# Side-chain changes in a minibinder against a Microthrix protein

The target was the putative basic proline-rich protein from Microthrix.

Target sequence: MAELNVLAARVDLRVGAAGSLKAKRAALRPLLDRLANRKELSVAEIDHQDSWQLACLGLAVVATTPGRCQELMDSAERMVWSRPEIEVLGFTTWWLETD

Starting binder sequence: MSRIEEVKEALLQLALEELRAHNQALNAIRRRYREGELSEEELREALRAEFERMYEAVGGDPELGEAFREIEERWVEATLAER

In silico complex, binder last:
Amino acid sequence: MAELNVLAARVDLRVGAAGSLKAKRAALRPLLDRLANRKELSVAEIDHQDSWQLACLGLAVVATTPGRCQELMDSAERMVWSRPEIEVLGFTTWWLETD
Amino acid sequence: MSRIEEVKEALLQLALEELRAHNQALNAIRRRYREGELSEEELREALRAEFERMYEAVGGDPELGEAFREIEERWVEATLAER
């Protein structure tokens, strides 16, 4: 019987000298767009929507094997870390229990 | 695609461990500056060294050199603005 495999992440970010919510959103938009284009990945901003500099993203991947979930999450993590203008404060993952 | 976005695409080809190490080094440099351990000159030197390492890690393409320096300067300015 196939198991449900869900790997989630919380991503804590700082957008440097953003002096407005507009500047923060402009810096984050390309990252959010790239993450959202992955059909196997769900992304949402889950905290700090009214902060000039802080953001918190929630990620989740679903796949047929744990190894595939890890590959998808690693790819998402690469996208996050490859934006040097955004400081990554934390990238925490956990498996969601399915029973 | 702009040269900045080409830099970001090149970074995506690095091993995840390398990306983490680069970002952690940048975070540590910024933290040392915020905590008063680095002067502005020392901050600029440390960030330059780390961005040079990132540039070399992605192959040192001369067409991306200016884009790397532009990103570096954005990081310098952002860090200075946090004090």
């Amino acid at each position: 019987m196939a198991e449900l495999n869900v790997l989630a992440a919380r991503v804590d970010l700082r957008v440097g000298a953003a002096g407005s919510l507009k500047a923060k959103r402009a810096a984050l938009r390309p990252l959010l767009d790239r993450l959202a284009n992955r059909k196997e990945l769900s992304v949402a901003e889950i905290d700090h929507q009214d902060s000039w500099q802080l953001a918190c993203l929630g990620l989740a991947v679903v796949a047929t094997t744990p190894g595939r979930c890890q590959e998808l999450m690693d790819s998402a993590e690469r996208m996050v870390w490859s934006r040097p203008e955004i400081e990554v404060l934390g990238f925490t993952t956990w498996w969601l229990e399915t029973d | 695609m702009s040269r900045i976005e080409e830099v970001k695409e090149a970074l995506l080809q690095l091993a995840l461990e390398e990306l983490r190490a680069h970002n952690q080094a940048l975070n540590a440099i910024r933290r040392r500056y915020r905590e008063g351990e680095l002067s502005e000159e020392e901050l600029r030197e440390a960030l330059r060294a780390e961005f040079e390492r990132m540039y070399e890690a992605v192959g040192g393409d001369p067409e991306l050199g200016e884009a790397f320096r532009e990103i570096e300067e954005r990081w310098v300015e952002a860090t200075l603005a946090e004090r």

All structures, and the effects of every sequence change, were computed rather than measured.

## Asn27Trp/Trp75Phe

Binder Asn27, in helix 2, touched target Glu87 and hydrogen-bonded to the Val88 backbone. Binder Trp75, in helix 4, lay against target Pro84 and Glu85 and bonded to the Pro84 backbone. With both changes, the binder was predicted to bind more tightly, and this variant became the parent sequence.

Trp27 spread across target Gly16 and Glu85 through Glu87 and bonded to the Pro84 backbone, while Phe75 only grazed Pro84. Broader coverage may have outweighed the loss of two salt bridges to target Glu87, but this comparison could not apportion credit between the changes.

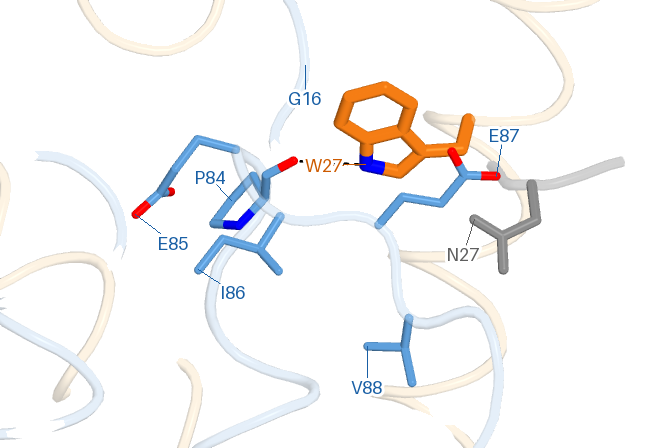
Asn27Trp, with the old side chain in gray, the new one in orange, and target Gly16 and Pro84 through Val88 in blue. These views use one predicted model apiece and draw its polar contacts as dashes; some don't hold up in repeat predictions, and the text doesn't count them.

## Arg20Met

Binder Arg20, in helix 2, formed a salt bridge with target Glu77 and rested on Trp81. With methionine there, the binder's hold was expected to loosen greatly, and no reliable pose emerged. Methionine offers a long chain but no charge, so the pairing with Glu77 probably mattered.

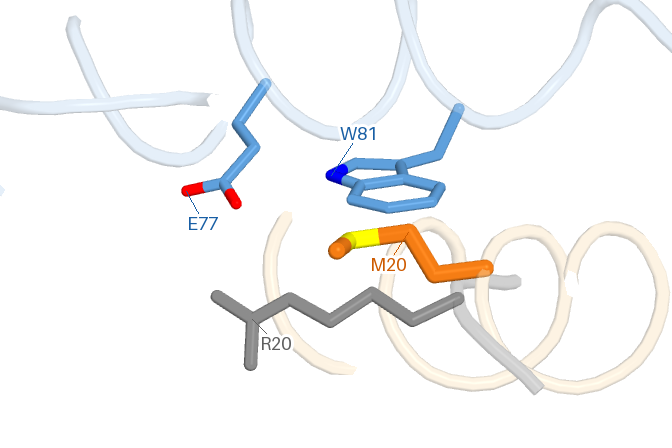
Arg20Met overlaid on the parent pose, beside target Glu77 and Trp81.

## Trp27Lys

Binder Trp27 covered target Gly16 and Glu85 through Glu87. Against the parent sequence, the lysine variant's predicted binding was judged far worse, and its placement was uncertain. A positive charge might seem suited to two nearby glutamates, but a slender chain apparently could not replace the broad indole ring.

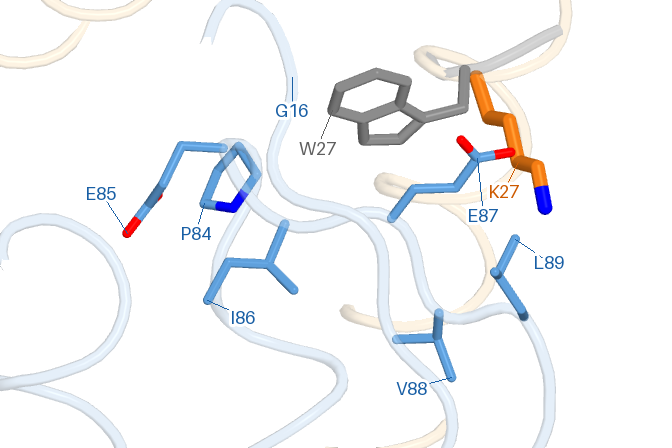
Trp27Lys overlaid on the parent pose, with target Gly16 and Pro84 through Leu89.

## Glu9Asp/Leu16His

Binder Glu9, in helix 1, paired with target Arg34, and binder Leu16, in helix 2, lay against target Glu77, Arg78 and Trp81. In this variant, modelled recognition of the target was much poorer.

Asp9 kept the salt bridge, while His16 hydrogen-bonded to target Asp74 and Glu77 but left Trp81. The new bonds may not have repaid the cost of burying a polar ring, although the shorter acid could also have been responsible.

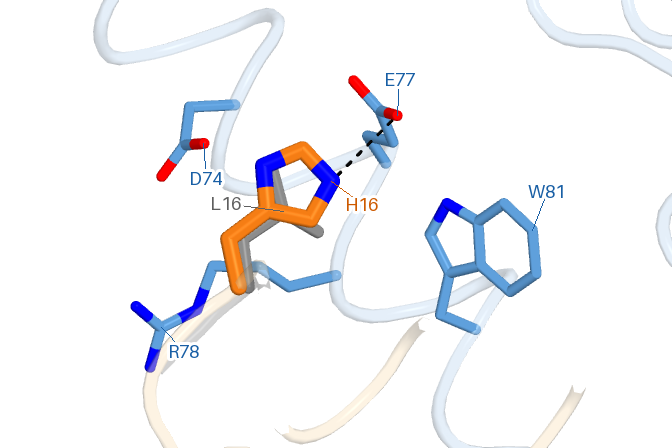
Leu16His among target Asp74, Glu77, Arg78 and Trp81.

## Trp27Asn

Binder Trp27, which also bonded to the target's Pro84 backbone, reverted to asparagine while Phe75 remained. Once Asn27 was in the sequence, predicted affinity was far lower, with no dependable pose. Phe75 alone was therefore insufficient, and the large ring at 27 appeared necessary.

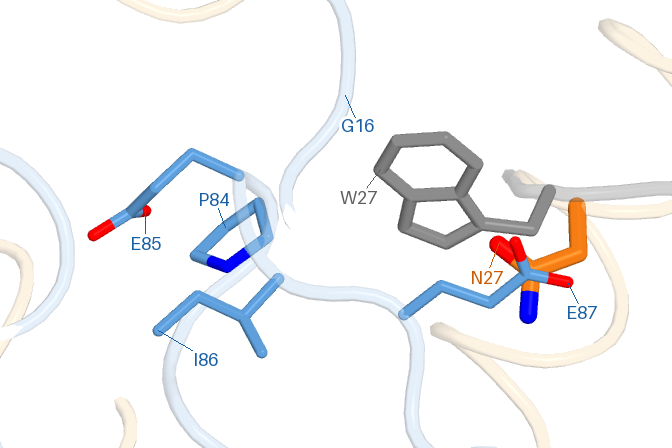
Trp27Asn overlaid on the parent pose, near target Gly16 and Pro84 through Glu87.

## Asn23Gln

Binder Asn23, in helix 2, touched target Trp81 and hydrogen-bonded to the Ile86 backbone. With glutamine, the binder was predicted to bind much less tightly.

Gln23 kept both interactions, reached target Val88 and added a bond to the Arg83 backbone. These contacts did not explain the decline, though a longer amide may have been awkward to bury.

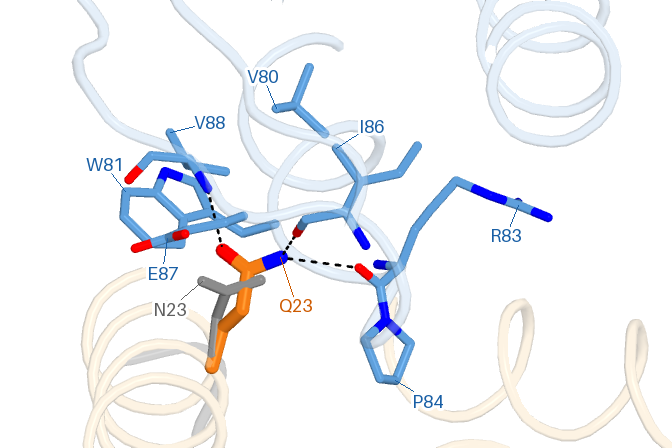
Asn23Gln with target Trp81, Arg83, Ile86 and Val88.

## Leu12Phe

Binder Leu12, in helix 1, sat against target Arg78, Met79 and Ser82, with a backbone hydrogen bond to Arg78. Provided phenylalanine was present, the binder's hold was expected to tighten, and the change joined the parent sequence.

Phe12 retained the bond and the packing on Arg78 and Met79 but lost Ser82. Since it found no new partner, the gain may have come from a better fit of its flat ring against the arginine and methionine chains.

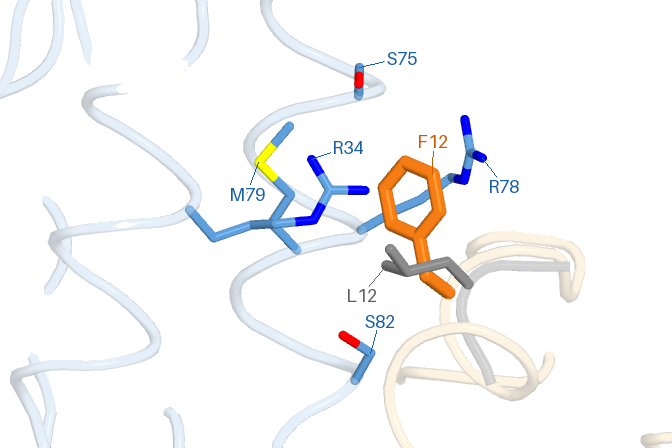
Leu12Phe with target Arg34, Ser75, Arg78, Met79 and Ser82.

## Trp27Asn

Binder Trp27, still spanning target Gly16 and Pro84 through Glu87, was replaced by asparagine in the presence of Phe12. Predicted binding was judged far worse than the parent's.

Asn27 touched target Glu87 and bonded to the Val88 backbone, as it had at the start. Binder Arg34 regained its salt bridge to Glu87, but this apparently did not compensate for the surface left uncovered.

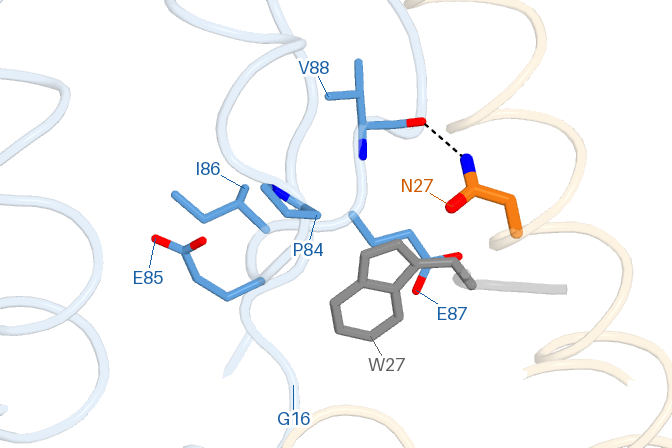
Trp27Asn beside target Gly16 and Pro84 through Val88.

## Leu19Tyr

Binder Leu19, in helix 2, nestled against target Arg78 and Ser82. In the tyrosine variant, computed recognition was much poorer.

Tyr19 touched target Arg78 and Trp81, but the binder shifted, breaking the salt bridges from its Glu5 and Lys8 to target Arg83 and Glu85. The ring was probably too large for the space leucine had filled.

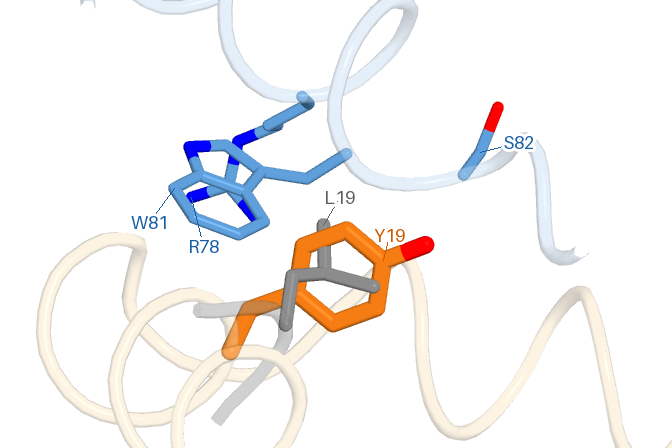
Leu19Tyr among target Arg78, Trp81 and Ser82.

## Phe75Trp

Binder Phe75, which only brushed target Pro84, reverted to tryptophan. Once Trp75 was restored, predicted affinity was far lower.

Trp75 packed against Pro84, while binder Ile71 lost its contact with that proline. With Trp27 nearby, a second indole may have crowded the target loop. This isolated change supported keeping the smaller ring.

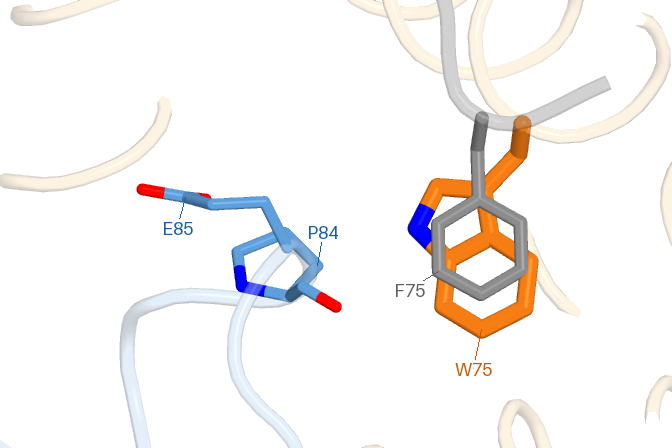
Phe75Trp next to target Pro84 and Glu85.

## Asn23Met

Binder Asn23, touching target Trp81 and bonded to the Ile86 backbone, became methionine. With this change, the binder was predicted to bind more tightly, and the variant became the parent sequence.

Met23 gave up the hydrogen bond and lay against both Trp81 and Pro84 of the target. Nearby, binder Leu26 left Pro84 and Trp27 left Glu85. Because the similarly sized glutamine had fared badly, nonpolar character, more than length, seemed to suit the space between these two rings.

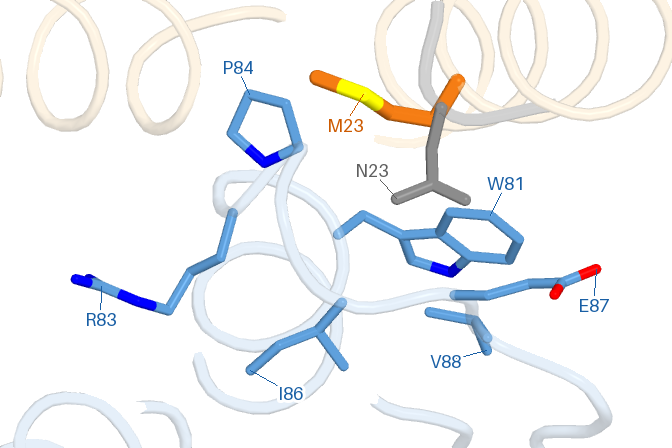
Asn23Met with target Trp81, Pro84 and Ile86.

## Gln24Glu

Binder Gln24, in helix 2, leaned on target Trp81. With glutamate there, the binder's hold was expected to loosen greatly.

Glu24 made the same contact, so packing offered no explanation. The cost of partly shielding a negative charge from water beside the indole was one possibility.

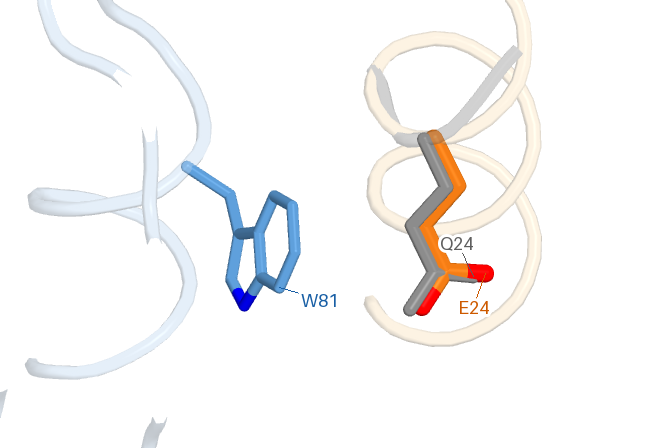
Gln24Glu beside target Trp81.

## Lys8Ile/Leu19Tyr

Binder Lys8, in helix 1, paired with target Glu85 and lay along Pro84 and the like-charged Arg83. Binder Leu19 touched target Arg78, Trp81 and Ser82. The double variant's predicted binding was judged far worse, and it had no trustworthy pose.

Isoleucine removed a possible repulsion but also a salt bridge. Its own effect could not be separated from that of Tyr19, which had already been unfavorable alone.

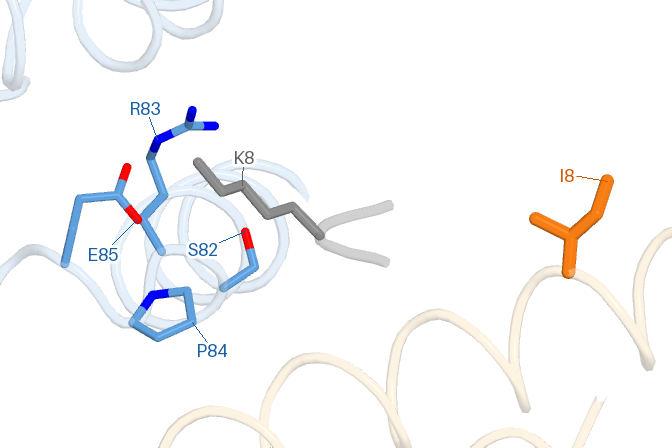
Lys8Ile overlaid on the parent pose, with target Ser82 through Glu85.

## Leu19Tyr

Binder Leu19, seated against target Arg78, Trp81 and Ser82, was changed alone in the parent sequence containing Met23. Modelled recognition was much poorer, and the binder could not be placed with confidence. Tyrosine's bulk thus seemed sufficient to disrupt the interface without any change at binder position 8.

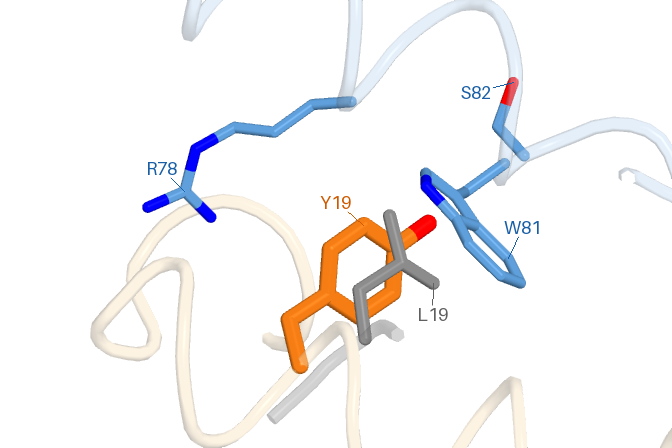
Leu19Tyr with target Arg78, Trp81 and Ser82.

## Trp27Asn

Binder Trp27, now resting on just target Ile86 and Glu87, again became asparagine. Once it was replaced, predicted affinity was far lower.

Asn27 reached only Glu87, and binder Arg30 regained a salt bridge to that residue. Even with its smaller footprint, the indole seemed to matter, perhaps by covering the nonpolar Ile86.

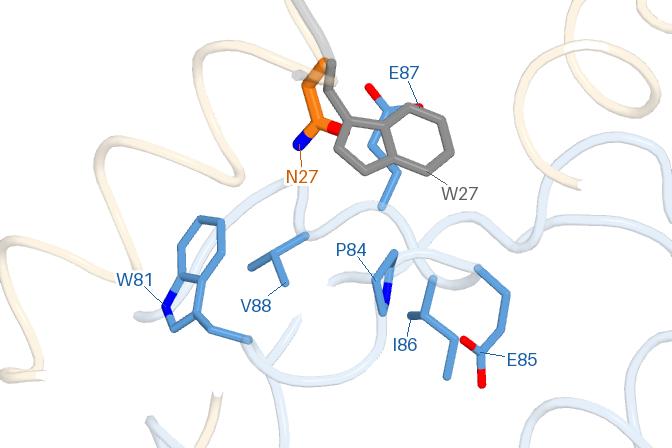
Trp27Asn with target Trp81 and Pro84 through Val88.

## Arg30Ser

Binder Arg30, in helix 2, made only glancing contact with target Gly16. With serine, the binder was predicted to bind much less tightly, and no reliable pose was found.

So faint a contact did not account for the loss. Arginine may have stabilized the helix better than serine, or supplied favorable charge near target Glu87.

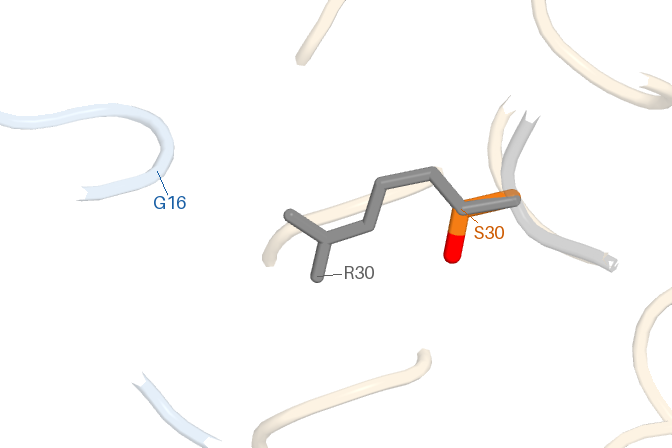
Arg30Ser overlaid on the parent pose, near target Gly16.

## Leu19Tyr/Trp27Asn

Binder Leu19 touched target Arg78, Trp81 and Ser82, and binder Trp27 covered target Ile86 and Glu87. With both replaced, the binder's hold was expected to loosen greatly.

Tyr19 packed against target Arg78 and Trp81 and bonded to the Arg78 backbone, while Asn27 bonded to the Val88 backbone. The binder shifted, separating its Glu5 from target Arg83. Shrinking one side chain evidently did not offset enlarging the other.

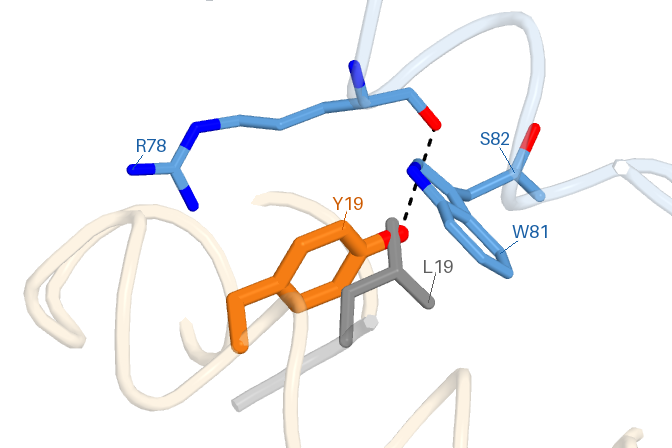
Leu19Tyr, from the double variant, among target Arg78, Trp81 and Ser82.

## Trp27Asn/Arg74Ala

Binder Trp27 lay on target Ile86 and Glu87, whereas binder Arg74, in helix 4, had no persistent target contact. This variant's predicted binding was judged far worse than the parent's.

Asn27 touched target Glu87 and bonded to the Val88 backbone, and Ala74 made no lasting contact. Losing the indole could account for the result, leaving the alanine's effect unknown.

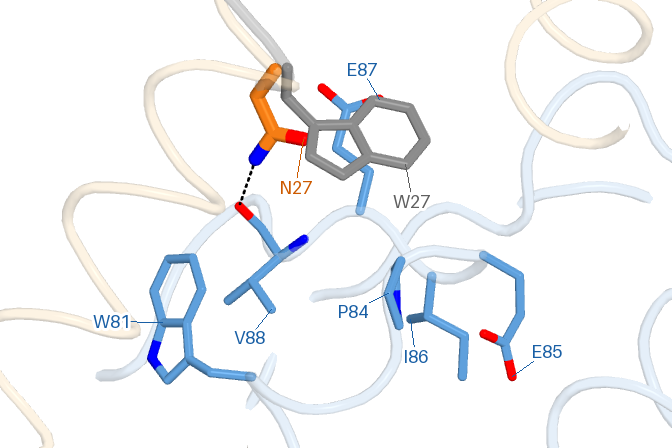
Trp27Asn, from the double variant, with target Trp81 and Pro84 through Val88.

## Leu19Tyr/Phe75Trp

Binder Leu19 sat against target Arg78, Trp81 and Ser82, and binder Phe75 skimmed target Pro84. With both enlarged, computed recognition was much poorer, and the pose was unresolved. Each change had been unfavorable alone, and together they probably overfilled the interface.

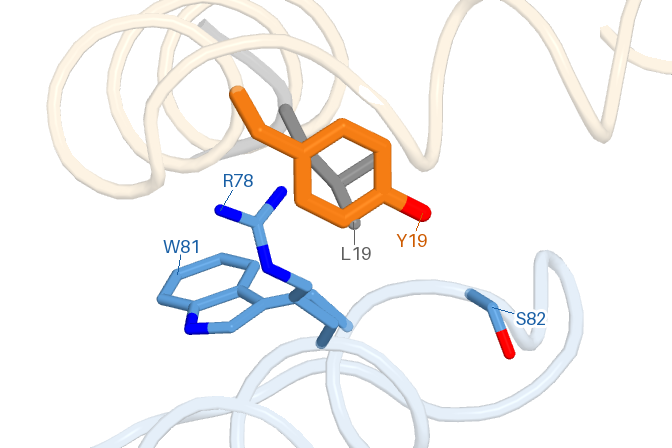
Leu19Tyr, from the double variant, beside target Arg78, Trp81 and Ser82.

## The final design

The best design carried Leu12Phe/Asn23Met/Asn27Trp/Trp75Phe. Its predicted binding was far better than that of the starting binder, and its interface was modelled with confidence.

Final binder sequence: MSRIEEVKEALFQLALEELRAHMQALWAIRRRYREGELSEEELREALRAEFERMYEAVGGDPELGEAFREIEERFVEATLAER

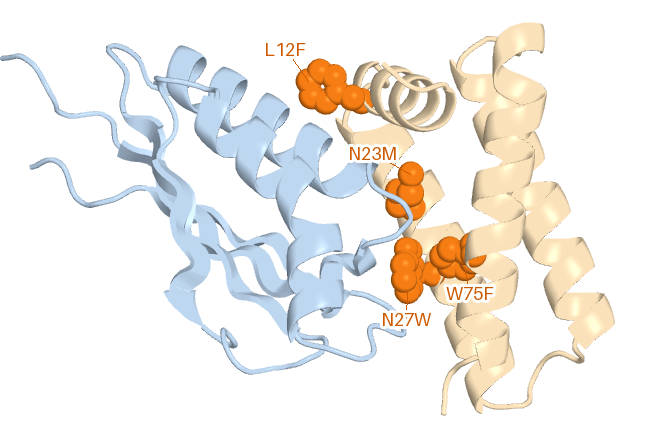
The final complex, with the target in pale blue, the binder in pale orange and the changed side chains as orange spheres.

## What the target wanted from a binder

The predictions favored nonpolar side chains of the appropriate size along the target's helix from Asp74 to Ser82 and the loop and strand that follow. Binder Phe12 covered target Arg34, Arg78 and Met79, while the compact Leu19 fitted against Arg78, Trp81 and Ser82. Binder Met23 bridged target Trp81 and Pro84, and Trp27 covered Ile86 and Glu87. With Trp27 present, phenylalanine was preferred to tryptophan at binder position 75.

Around this core, the predictions favored keeping binder Arg20 opposite target Glu77, a neutral Gln24 beside target Trp81, and binder Arg30 despite its scant contact. Binder Glu5, Lys8 and Glu9 paired with target Arg83, Glu85 and Arg34, respectively, and binder Leu16 and Ile71 added packing, although none of these was tested alone.

The choices to avoid in the binder were tyrosine at 19, an uncharged methionine at 20, glutamine at 23, glutamate at 24, asparagine or lysine at 27, and serine at 30. Added hydrogen bonds and salt bridges repeatedly failed to make up for poorer nonpolar fit in the predictions.